# Changing an antibody Fv against ZapA

The target is cell division protein ZapA: MAKDKRDKLKIRLTVYGKEFSVNTPREDEEYYRKAALLVTDLVNFYAERFNKHKEKDEIFLMTLIDVAFRFAKTAANTDAEPYKEVINMLSEEIEACLHETSDE

The starting Fv, numbered sequentially along its heavy chain (HC) and light chain (LC), is: VH: QVQLVQSGAEVKKPGSSVKVSCKASGGTIYRYLVSWVRQAPGQGLEWMGGIIPIYGIINYAQKFQGRVTITADESTSTAYMELSSLRSEDTAVYYCARSSSPKLLSPFGVWGKGTTVTVSS VL: QSVLTQPPSVSAAPGQKVTISCSGSSSNIEFNYVSWYQQLPGTAPKLLIYDDNKRPSGIPDRFSGSKSGTSATLGITGLQTGDEADYYCGTDFWFGGPSAVFGGGTKLTVL

Modelled complex:
Amino acid sequence: MAKDKRDKLKIRLTVYGKEFSVNTPREDEEYYRKAALLVTDLVNFYAERFNKHKEKDEIFLMTLIDVAFRFAKTAANTDAEPYKEVINMLSEEIEACLHETSDE
Amino acid sequence: QVQLVQSGAEVKKPGSSVKVSCKASGGTIYRYLVSWVRQAPGQGLEWMGGIIPIYGIINYAQKFQGRVTITADESTSTAYMELSSLRSEDTAVYYCARSSSPKLLSPFGVWGKGTTVTVSS
Amino acid sequence: QSVLTQPPSVSAAPGQKVTISCSGSSSNIEFNYVSWYQQLPGTAPKLLIYDDNKRPSGIPDRFSGSKSGTSATLGITGLQTGDEADYYCGTDFWFGGPSAVFGGGTKLTVL
Repeated sequence: MAKDKRDKLKIRLTVYGKEFSVNTPREDEEYYRKAALLVTDLVNFYAERFNKHKEKDEIFLMTLIDVAFRFAKTAANTDAEPYKEVINMLSEEIEACLHETSDE
Repeated sequence: QVQLVQSGAEVKKPGSSVKVSCKASGGTIYRYLVSWVRQAPGQGLEWMGGIIPIYGIINYAQKFQGRVTITADESTSTAYMELSSLRSEDTAVYYCARSSSPKLLSPFGVWGKGTTVTVSS
Repeated sequence: QSVLTQPPSVSAAPGQKVTISCSGSSSNIEFNYVSWYQQLPGTAPKLLIYDDNKRPSGIPDRFSGSKSGTSATLGITGLQTGDEADYYCGTDFWFGGPSAVFGGGTKLTVL
């Protein structure tokens, strides 16, 4: 990998109450902060709706699937044929997880 | 106290497009869900779609998929809704509404006054 | 036709009580927060009840919300002529993005 010669910052991110440090070029800091916020918002959303019926690791997996689904859908719009089958499988898994809570 | 200021009334011919703006004053839309809701004369409220600008997350009601485009300009705190291929049944008041809190979902606590769009030949 | 069913109209005299029902399903009412909106004649909707039973600041306590199973109810006591309006229930969903639905609306007449 070519060496990145841009100046880097050490930033601290909070994701669902956990702190992480990353080194990032200045222009990428915003993307890390938005990612930390989105993951936190999704975990909070799924935890609020499903913590009576799902363990914490399942809540994290639902969040991962949601984020991965968005990434895969975006990548499909850029000629990402190999990812289309992954998109379909992830979409089916998210839908199945939602239906498992229908008795409430 | 945030207010949503919408663009003025429009009269359009069938087959044309309309673009309605919704500017936040005294607040922001950046971290909030902004939705568009229409109401035809004598009819109920109909959700058209929404955007969460910070994440670029946009979704549309199936009925409007392919005809509606929702965007936001973060620098001006303004959301836009464009509806294409207008028909007479698109005659309605178009509201923008912002969620009450910056959660992914929360109730619509702030409403614009509405923009009347009339589609006639 | 809306997936949330409300009676088209209700009426009562000043000082009386009314309830407005909102019937739906597990995927909308049971598992999602219900909100109620008041729309006075010629005005934009206004949030009246959120999170099933909570009132925003400035909404008097004679307005109340409740939910049981797939049904939600708006209660209004001590009716005033100024309560004459259309009332909408609504729910929000998240399936890879935001979505919302409103009931068909109920016209309240105060006689």

All structures and outcomes here come from computation, and none has been measured in an experiment.

Step 1. The changes are HC Ile29Phe + LC Phe31Tyr, in CDR-H1 and CDR-L1, where neither original residue holds a steady contact with the target. Predicted affinity is about the same, so the starting design remains the incumbent, the design to beat. HC Phe29 still finds no partner, and LC Tyr31 only grazes target Arg49. The larger side chains probably add too little contact to matter.

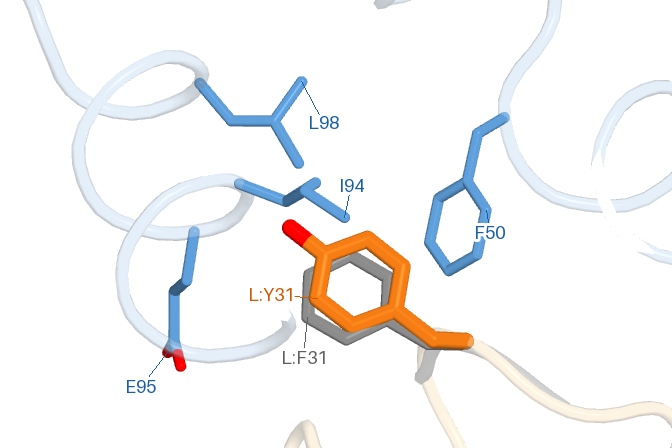
LC Phe31Tyr, with the old binder laid onto the new pose, showing the old side chain in gray, the new one in orange and target Phe50, Ile94, Glu95 and Leu98 in blue. Only one of the repeated predictions is pictured each time, with dashes for its possible hydrogen bonds; the text goes by what most predictions agree on, which may be fewer bonds.

Step 2. HC Ile58Thr + LC Trp94Tyr alters CDR-H2 and CDR-L3. The isoleucine has no lasting contact, while the tryptophan lies against target Leu42 and Phe45 and hydrogen-bonds to Asp66. The modelled interaction gets stronger, and this variant becomes the incumbent. HC Thr58 makes a backbone hydrogen bond to target Arg70, and LC Tyr94 rests on Leu42, Phe45 and Asp66 without the old hydrogen bond. Nearby, HC Ile57 gains contact with target Leu38, and LC Phe95 with Asp66 and Phe69. Smaller side chains may let both loops settle closer, though their contributions cannot be separated.

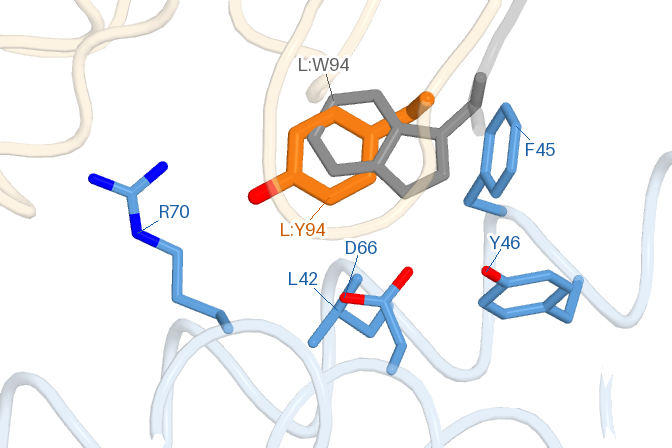
LC Trp94Tyr among target Leu42, Phe45, Tyr46, Asp66 and Arg70.

Step 3. This step combines HC Ile54Asp + HC Leu105Met + LC Phe31Leu + LC Tyr94Asn. HC Ile54 brushes target Lys34 and Leu37, and LC Phe31 brushes Arg49. HC Leu105, in CDR-H3, meets target Phe45, while LC Tyr94 covers Leu42, Phe45 and Asp66. Predicted affinity falls sharply, and the changes are dropped. No reliable binding arrangement emerges, so new contacts cannot be read. Placing small polar residues beside hydrophobic target surface is a plausible cause.

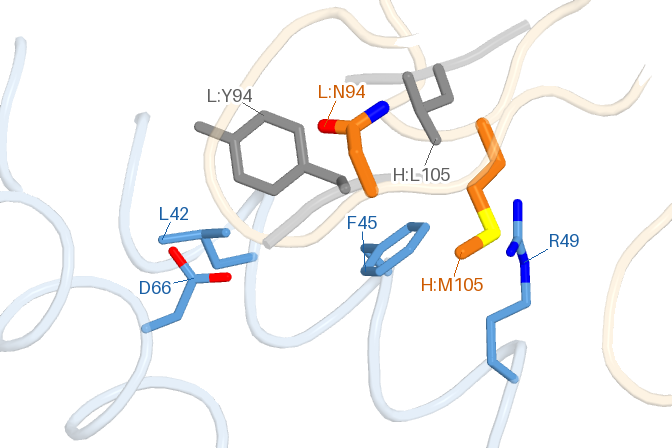
HC Leu105Met + LC Tyr94Asn, overlaid on the earlier pose, with target Leu42, Phe45, Arg49 and Asp66.

Step 4. In HC Leu104Phe + LC Tyr33Phe, the outgoing CDR-H3 leucine touches target Asp41, Leu42 and Phe45. The CDR-L1 tyrosine lies along target Glu48 and Arg49 and hydrogen-bonds to Glu48. The variant scores about level with the incumbent, which stays. Both phenylalanines keep the old packing partners, but the bond to Glu48 goes with the hydroxyl. HC Ile54 gains a backbone hydrogen bond to target Lys34, while HC Tyr55 loses its bond to the Leu37 backbone. Gains and losses may simply cancel.

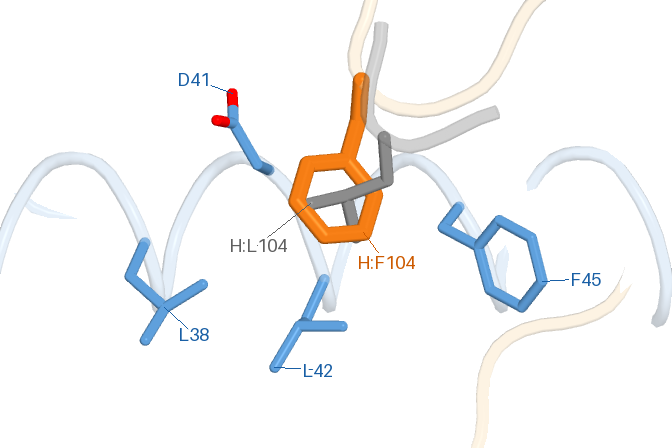
HC Leu104Phe beside target Leu38, Asp41, Leu42 and Phe45.

Step 5. LC Tyr33Phe + LC Phe93Trp again replaces the tyrosine bonded to target Glu48, now alongside a CDR-L3 phenylalanine that has no steady partner. The pair is predicted to improve binding and is carried forward. LC Phe33 stays against target Glu48 and Arg49, and LC Trp93 reaches Phe45, Arg49 and Phe50. A broad indole suits aromatic neighbours and the flat face of an arginine, making the new packing a likely explanation, although the tryptophan is not tested alone.

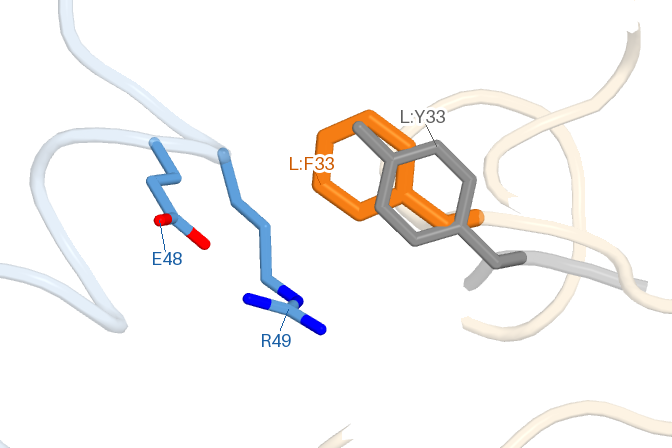
LC Tyr33Phe next to target Glu48 and Arg49.

Step 6. Both changes in HC Tyr55Asp + HC Thr58Lys lie in CDR-H2. HC Tyr55 sits on target Leu37 and Leu38, hydrogen-bonding to their backbone and to Asp41, while HC Thr58 has its backbone bond to Arg70. The variant scores far below the incumbent and is discarded. Its position on the target is uncertain. Repulsion may contribute, since the old arrangement would put an aspartate near target Asp41 and a lysine near Arg70, and the ring's packing is removed as well.

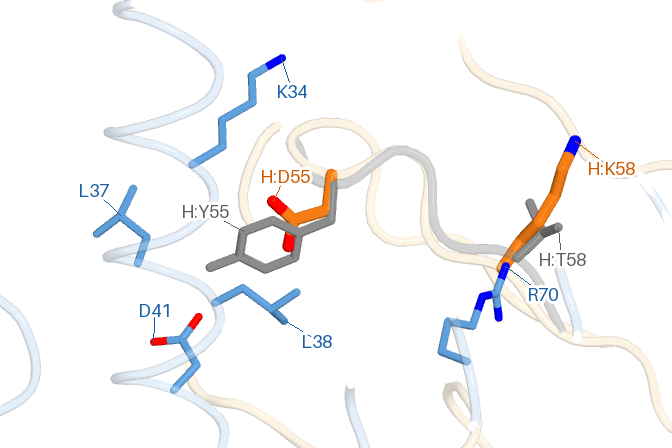
HC Tyr55Asp + HC Thr58Lys, overlaid on the earlier pose, with target Lys34, Leu37, Leu38, Asp41 and Arg70.

Step 7. HC Tyr55Phe + LC Gly97Tyr takes the hydroxyl from the tyrosine bonded to target Leu37, Leu38 and Asp41, and enlarges a CDR-L3 glycine that skims Arg70. Predicted affinity is much lower, so the incumbent stands. There is no trustworthy pose to inspect. Phenylalanine cannot make the tyrosine's side-chain hydrogen bonds, but a bulky ring in place of glycine could equally crowd or distort the LC loop.

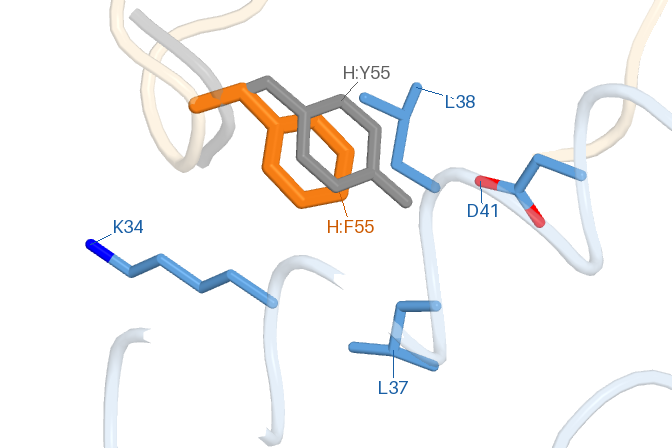
HC Tyr55Phe, overlaid on the earlier pose, with target Lys34, Leu37, Leu38 and Asp41.

Step 8. Next comes HC Tyr55Lys + LC Asp92Thr. The tyrosine engages target Leu37, Leu38 and Asp41, and the CDR-L3 aspartate forms a salt bridge with Arg49. The modelled interaction gets much weaker, and neither change is kept. Again the binder cannot be placed with confidence. Lysine could in principle pair with target Asp41, but a flexible charged chain probably replaces a packed ring poorly. The effect of removing the salt bridge is not separable here.

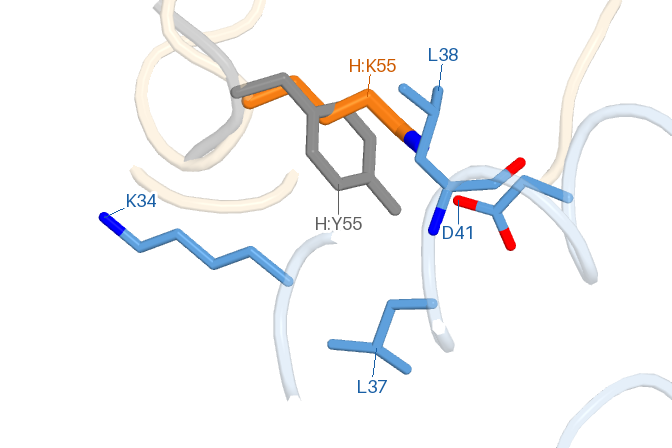
HC Tyr55Lys, overlaid on the earlier pose, near target Lys34, Leu37, Leu38 and Asp41.

Step 9. HC Tyr30Arg + LC Asn32Phe replaces a CDR-H1 tyrosine in light contact with target Glu30 and Lys34, and a CDR-L1 asparagine hydrogen-bonded to Arg49. The pair is predicted to impair binding severely and is set aside. HC Arg30 only grazes target Lys34, and LC Phe32 only grazes Phe45 and Arg49. LC Asp92 loses its salt bridge, LC Phe31 leaves target His53, and LC Trp93 leaves Phe45, while LC Asp51 comes close to the like-charged Glu48. The added ring may unsettle its neighbours, though the HC change could share the blame.

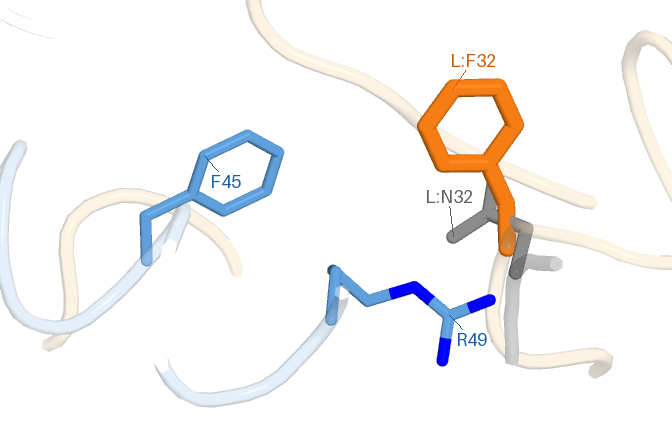
LC Asn32Phe with target Phe45 and Arg49, the old binder laid onto the new pose.

Step 10. The changes are HC Tyr55Asn + LC Tyr94Pro. The HC tyrosine holds target Leu37, Leu38 and Asp41. The LC tyrosine covers Leu42, Phe45 and Asp66 and has a backbone hydrogen bond to Tyr46. Predicted affinity falls steeply, leaving the incumbent in place. The binder adopts a different pose, with HC Asn55 bonded to the backbone of target Leu98 and LC Pro94 against Asp66 and Arg70. Losing both rings probably removes much of what holds the original orientation.

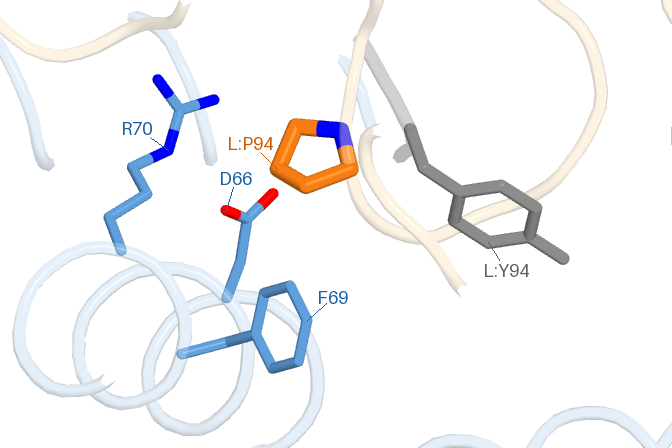
LC Tyr94Pro with target Asp66, Phe69 and Arg70, the old binder laid onto the new pose.

Step 11. HC Arg31Leu + LC Asn32Trp replaces a CDR-H1 arginine that leans on target Leu37 and forms a salt bridge with Asp41, along with the asparagine bonded to Arg49. This variant scores far below the incumbent and is not retained. No dependable pose is found. Leucine cannot supply the charge, and tryptophan, like phenylalanine in step 9, may be too large for LC position 32.

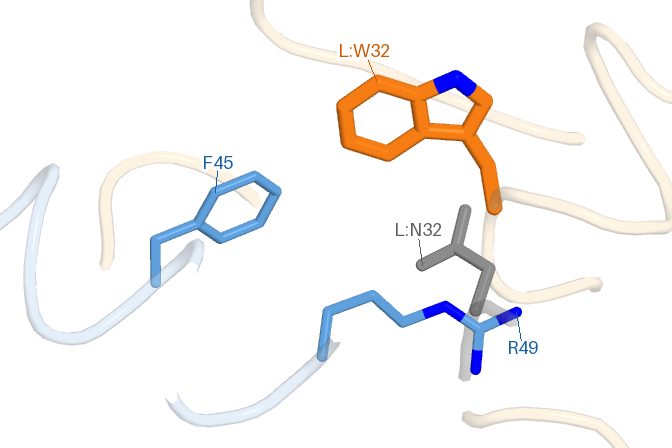
LC Asn32Trp beside target Phe45 and Arg49.

Step 12. This step makes HC Leu104Phe + HC Leu105Met + LC Phe31Tyr + LC Asp92Val. Both leucines touch target Phe45, with HC Leu104 also on Asp41 and Leu42. LC Phe31 rests on target His53, and LC Asp92 pairs with Arg49. Predicted affinity rises, giving a new incumbent. HC Phe104 and Met105 keep the same partners, LC Tyr31 adds target Phe50, and LC Val92 only brushes Arg49. Fuller hydrophobic packing may outweigh the lost salt bridge. HC Leu104Phe and LC Phe31Tyr each appeared in an earlier neutral pair, so their value may depend on context, and no single change earns the credit.

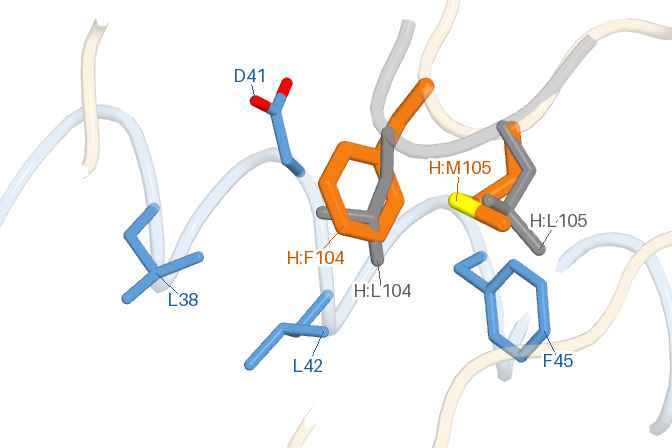
HC Leu104Phe + HC Leu105Met with target Leu38, Asp41, Leu42 and Phe45.

Step 13. The set is HC Met105Leu + LC Asn28Asp + LC Val92Ile + LC Trp93Asp. The methionine touches target Phe45, the CDR-L1 asparagine has no steady contact, the valine skims Arg49, and the tryptophan spans Phe45, Arg49 and Phe50. The modelled interaction gets weaker, and the incumbent holds. Contacts at the other changed positions are as before, but LC Asp93 keeps only a faint touch on target Phe45. Loss of the indole's packing is the most visible explanation, though it is not isolated.

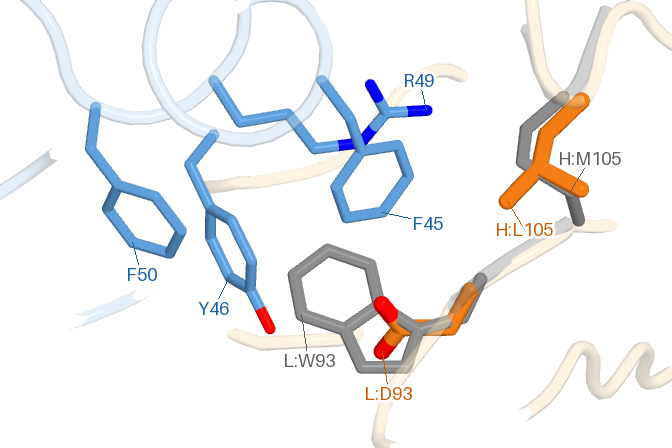
LC Trp93Asp + HC Met105Leu with target Phe45, Tyr46, Arg49 and Phe50.

Step 14. HC Thr58Ile + LC Trp93Glu + LC Tyr94Trp + LC Phe95Asp changes the residue bonded to target Arg70 and the aromatic run of CDR-L3. LC Trp93 covers target Phe45, Arg49 and Phe50; LC Tyr94 meets Leu42, Phe45, Tyr46 and Asp66; and LC Phe95 lies on Ile65, Asp66 and Phe69. Predicted affinity is far lower, and the set is dropped. LC Trp94 remains engaged and hydrogen-bonds to target Asp66, but the other new residues make no steady contact. HC Ile54 and LC Gly96 lose backbone bonds to target Lys34 and Asp66 respectively, and HC Ile57 leaves Leu38. Carboxylates probably suit these largely hydrophobic patches poorly, especially beside Asp66.

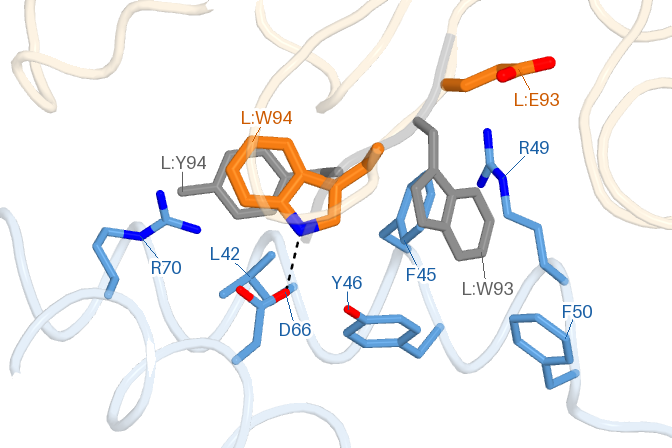
LC Tyr94Trp + LC Trp93Glu with target Leu42, Phe45, Arg49, Phe50, Asp66 and Arg70.

Step 15. HC Met105Leu + LC Tyr94Trp restores the starting residues in place of the methionine on target Phe45 and the tyrosine on Leu42, Phe45, Tyr46 and Asp66. The pair is predicted to impair binding, so the incumbent stays. HC Leu105 still touches target Phe45. LC Trp94 keeps the tyrosine's partners but trades packing on Asp66 for a hydrogen bond, and HC Ile57 again loses target Leu38. Together with steps 2 and 14, this suggests that the larger ring may hold CDR-H2 slightly away, although HC position 105 could also matter.

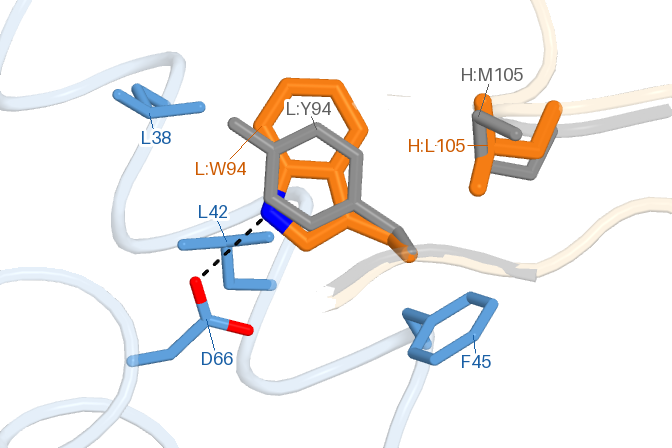
LC Tyr94Trp + HC Met105Leu with target Leu38, Leu42, Phe45 and Asp66.

The best design overall comes from step 12, and its predicted affinity is far higher than that of the start, with a confidently modelled interface. It carries HC Ile58Thr + HC Leu104Phe + HC Leu105Met + LC Phe31Tyr + LC Tyr33Phe + LC Asp92Val + LC Phe93Trp + LC Trp94Tyr.

Its sequence is: VH: QVQLVQSGAEVKKPGSSVKVSCKASGGTIYRYLVSWVRQAPGQGLEWMGGIIPIYGITNYAQKFQGRVTITADESTSTAYMELSSLRSEDTAVYYCARSSSPKFMSPFGVWGKGTTVTVSS VL: QSVLTQPPSVSAAPGQKVTISCSGSSSNIEYNFVSWYQQLPGTAPKLLIYDDNKRPSGIPDRFSGSKSGTSATLGITGLQTGDEADYYCGTVWYFGGPSAVFGGGTKLTVL

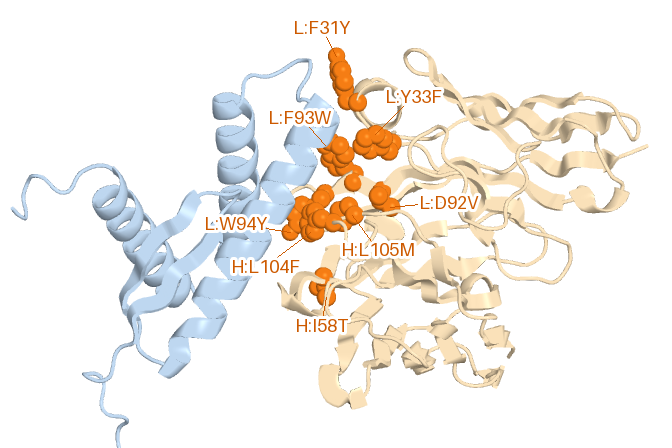
The whole final complex, with the target in pale blue, the binder in pale orange and side chains that differ from the start as orange spheres.

Against this mostly helical ZapA surface, the predictions favor broad aromatic packing around target Phe45. In CDR-L3, that means LC Trp93 on target Phe45, Arg49 and Phe50, LC Tyr94 on Leu42, Phe45 and Asp66, and LC Phe95 on Ile65, Asp66 and Phe69. Hydrophobic HC Phe104 and Met105 also cover target Phe45, while rings at LC positions 31 and 33 extend the contact toward His53 and Glu48.

The favored design also keeps well-placed polar groups. HC Tyr55 offers both a ring and a hydroxyl to target Leu37, Leu38 and Asp41, and the small LC Asn32 bonds to Arg49. HC Arg31 and HC Lys103 pair with target Asp41 and Glu48 respectively, and HC Thr58 and LC Gly96 make backbone bonds to Arg70. By contrast, the hydroxyl at LC position 33 and the charge at LC position 92 appear dispensable.

The predictions argue against replacing HC Tyr55, putting a large ring at LC position 32, or exchanging the CDR-L3 aromatics for acidic or small residues, and they lean toward tyrosine over tryptophan at LC position 94. Because every step combines changes, each of these preferences remains an inference.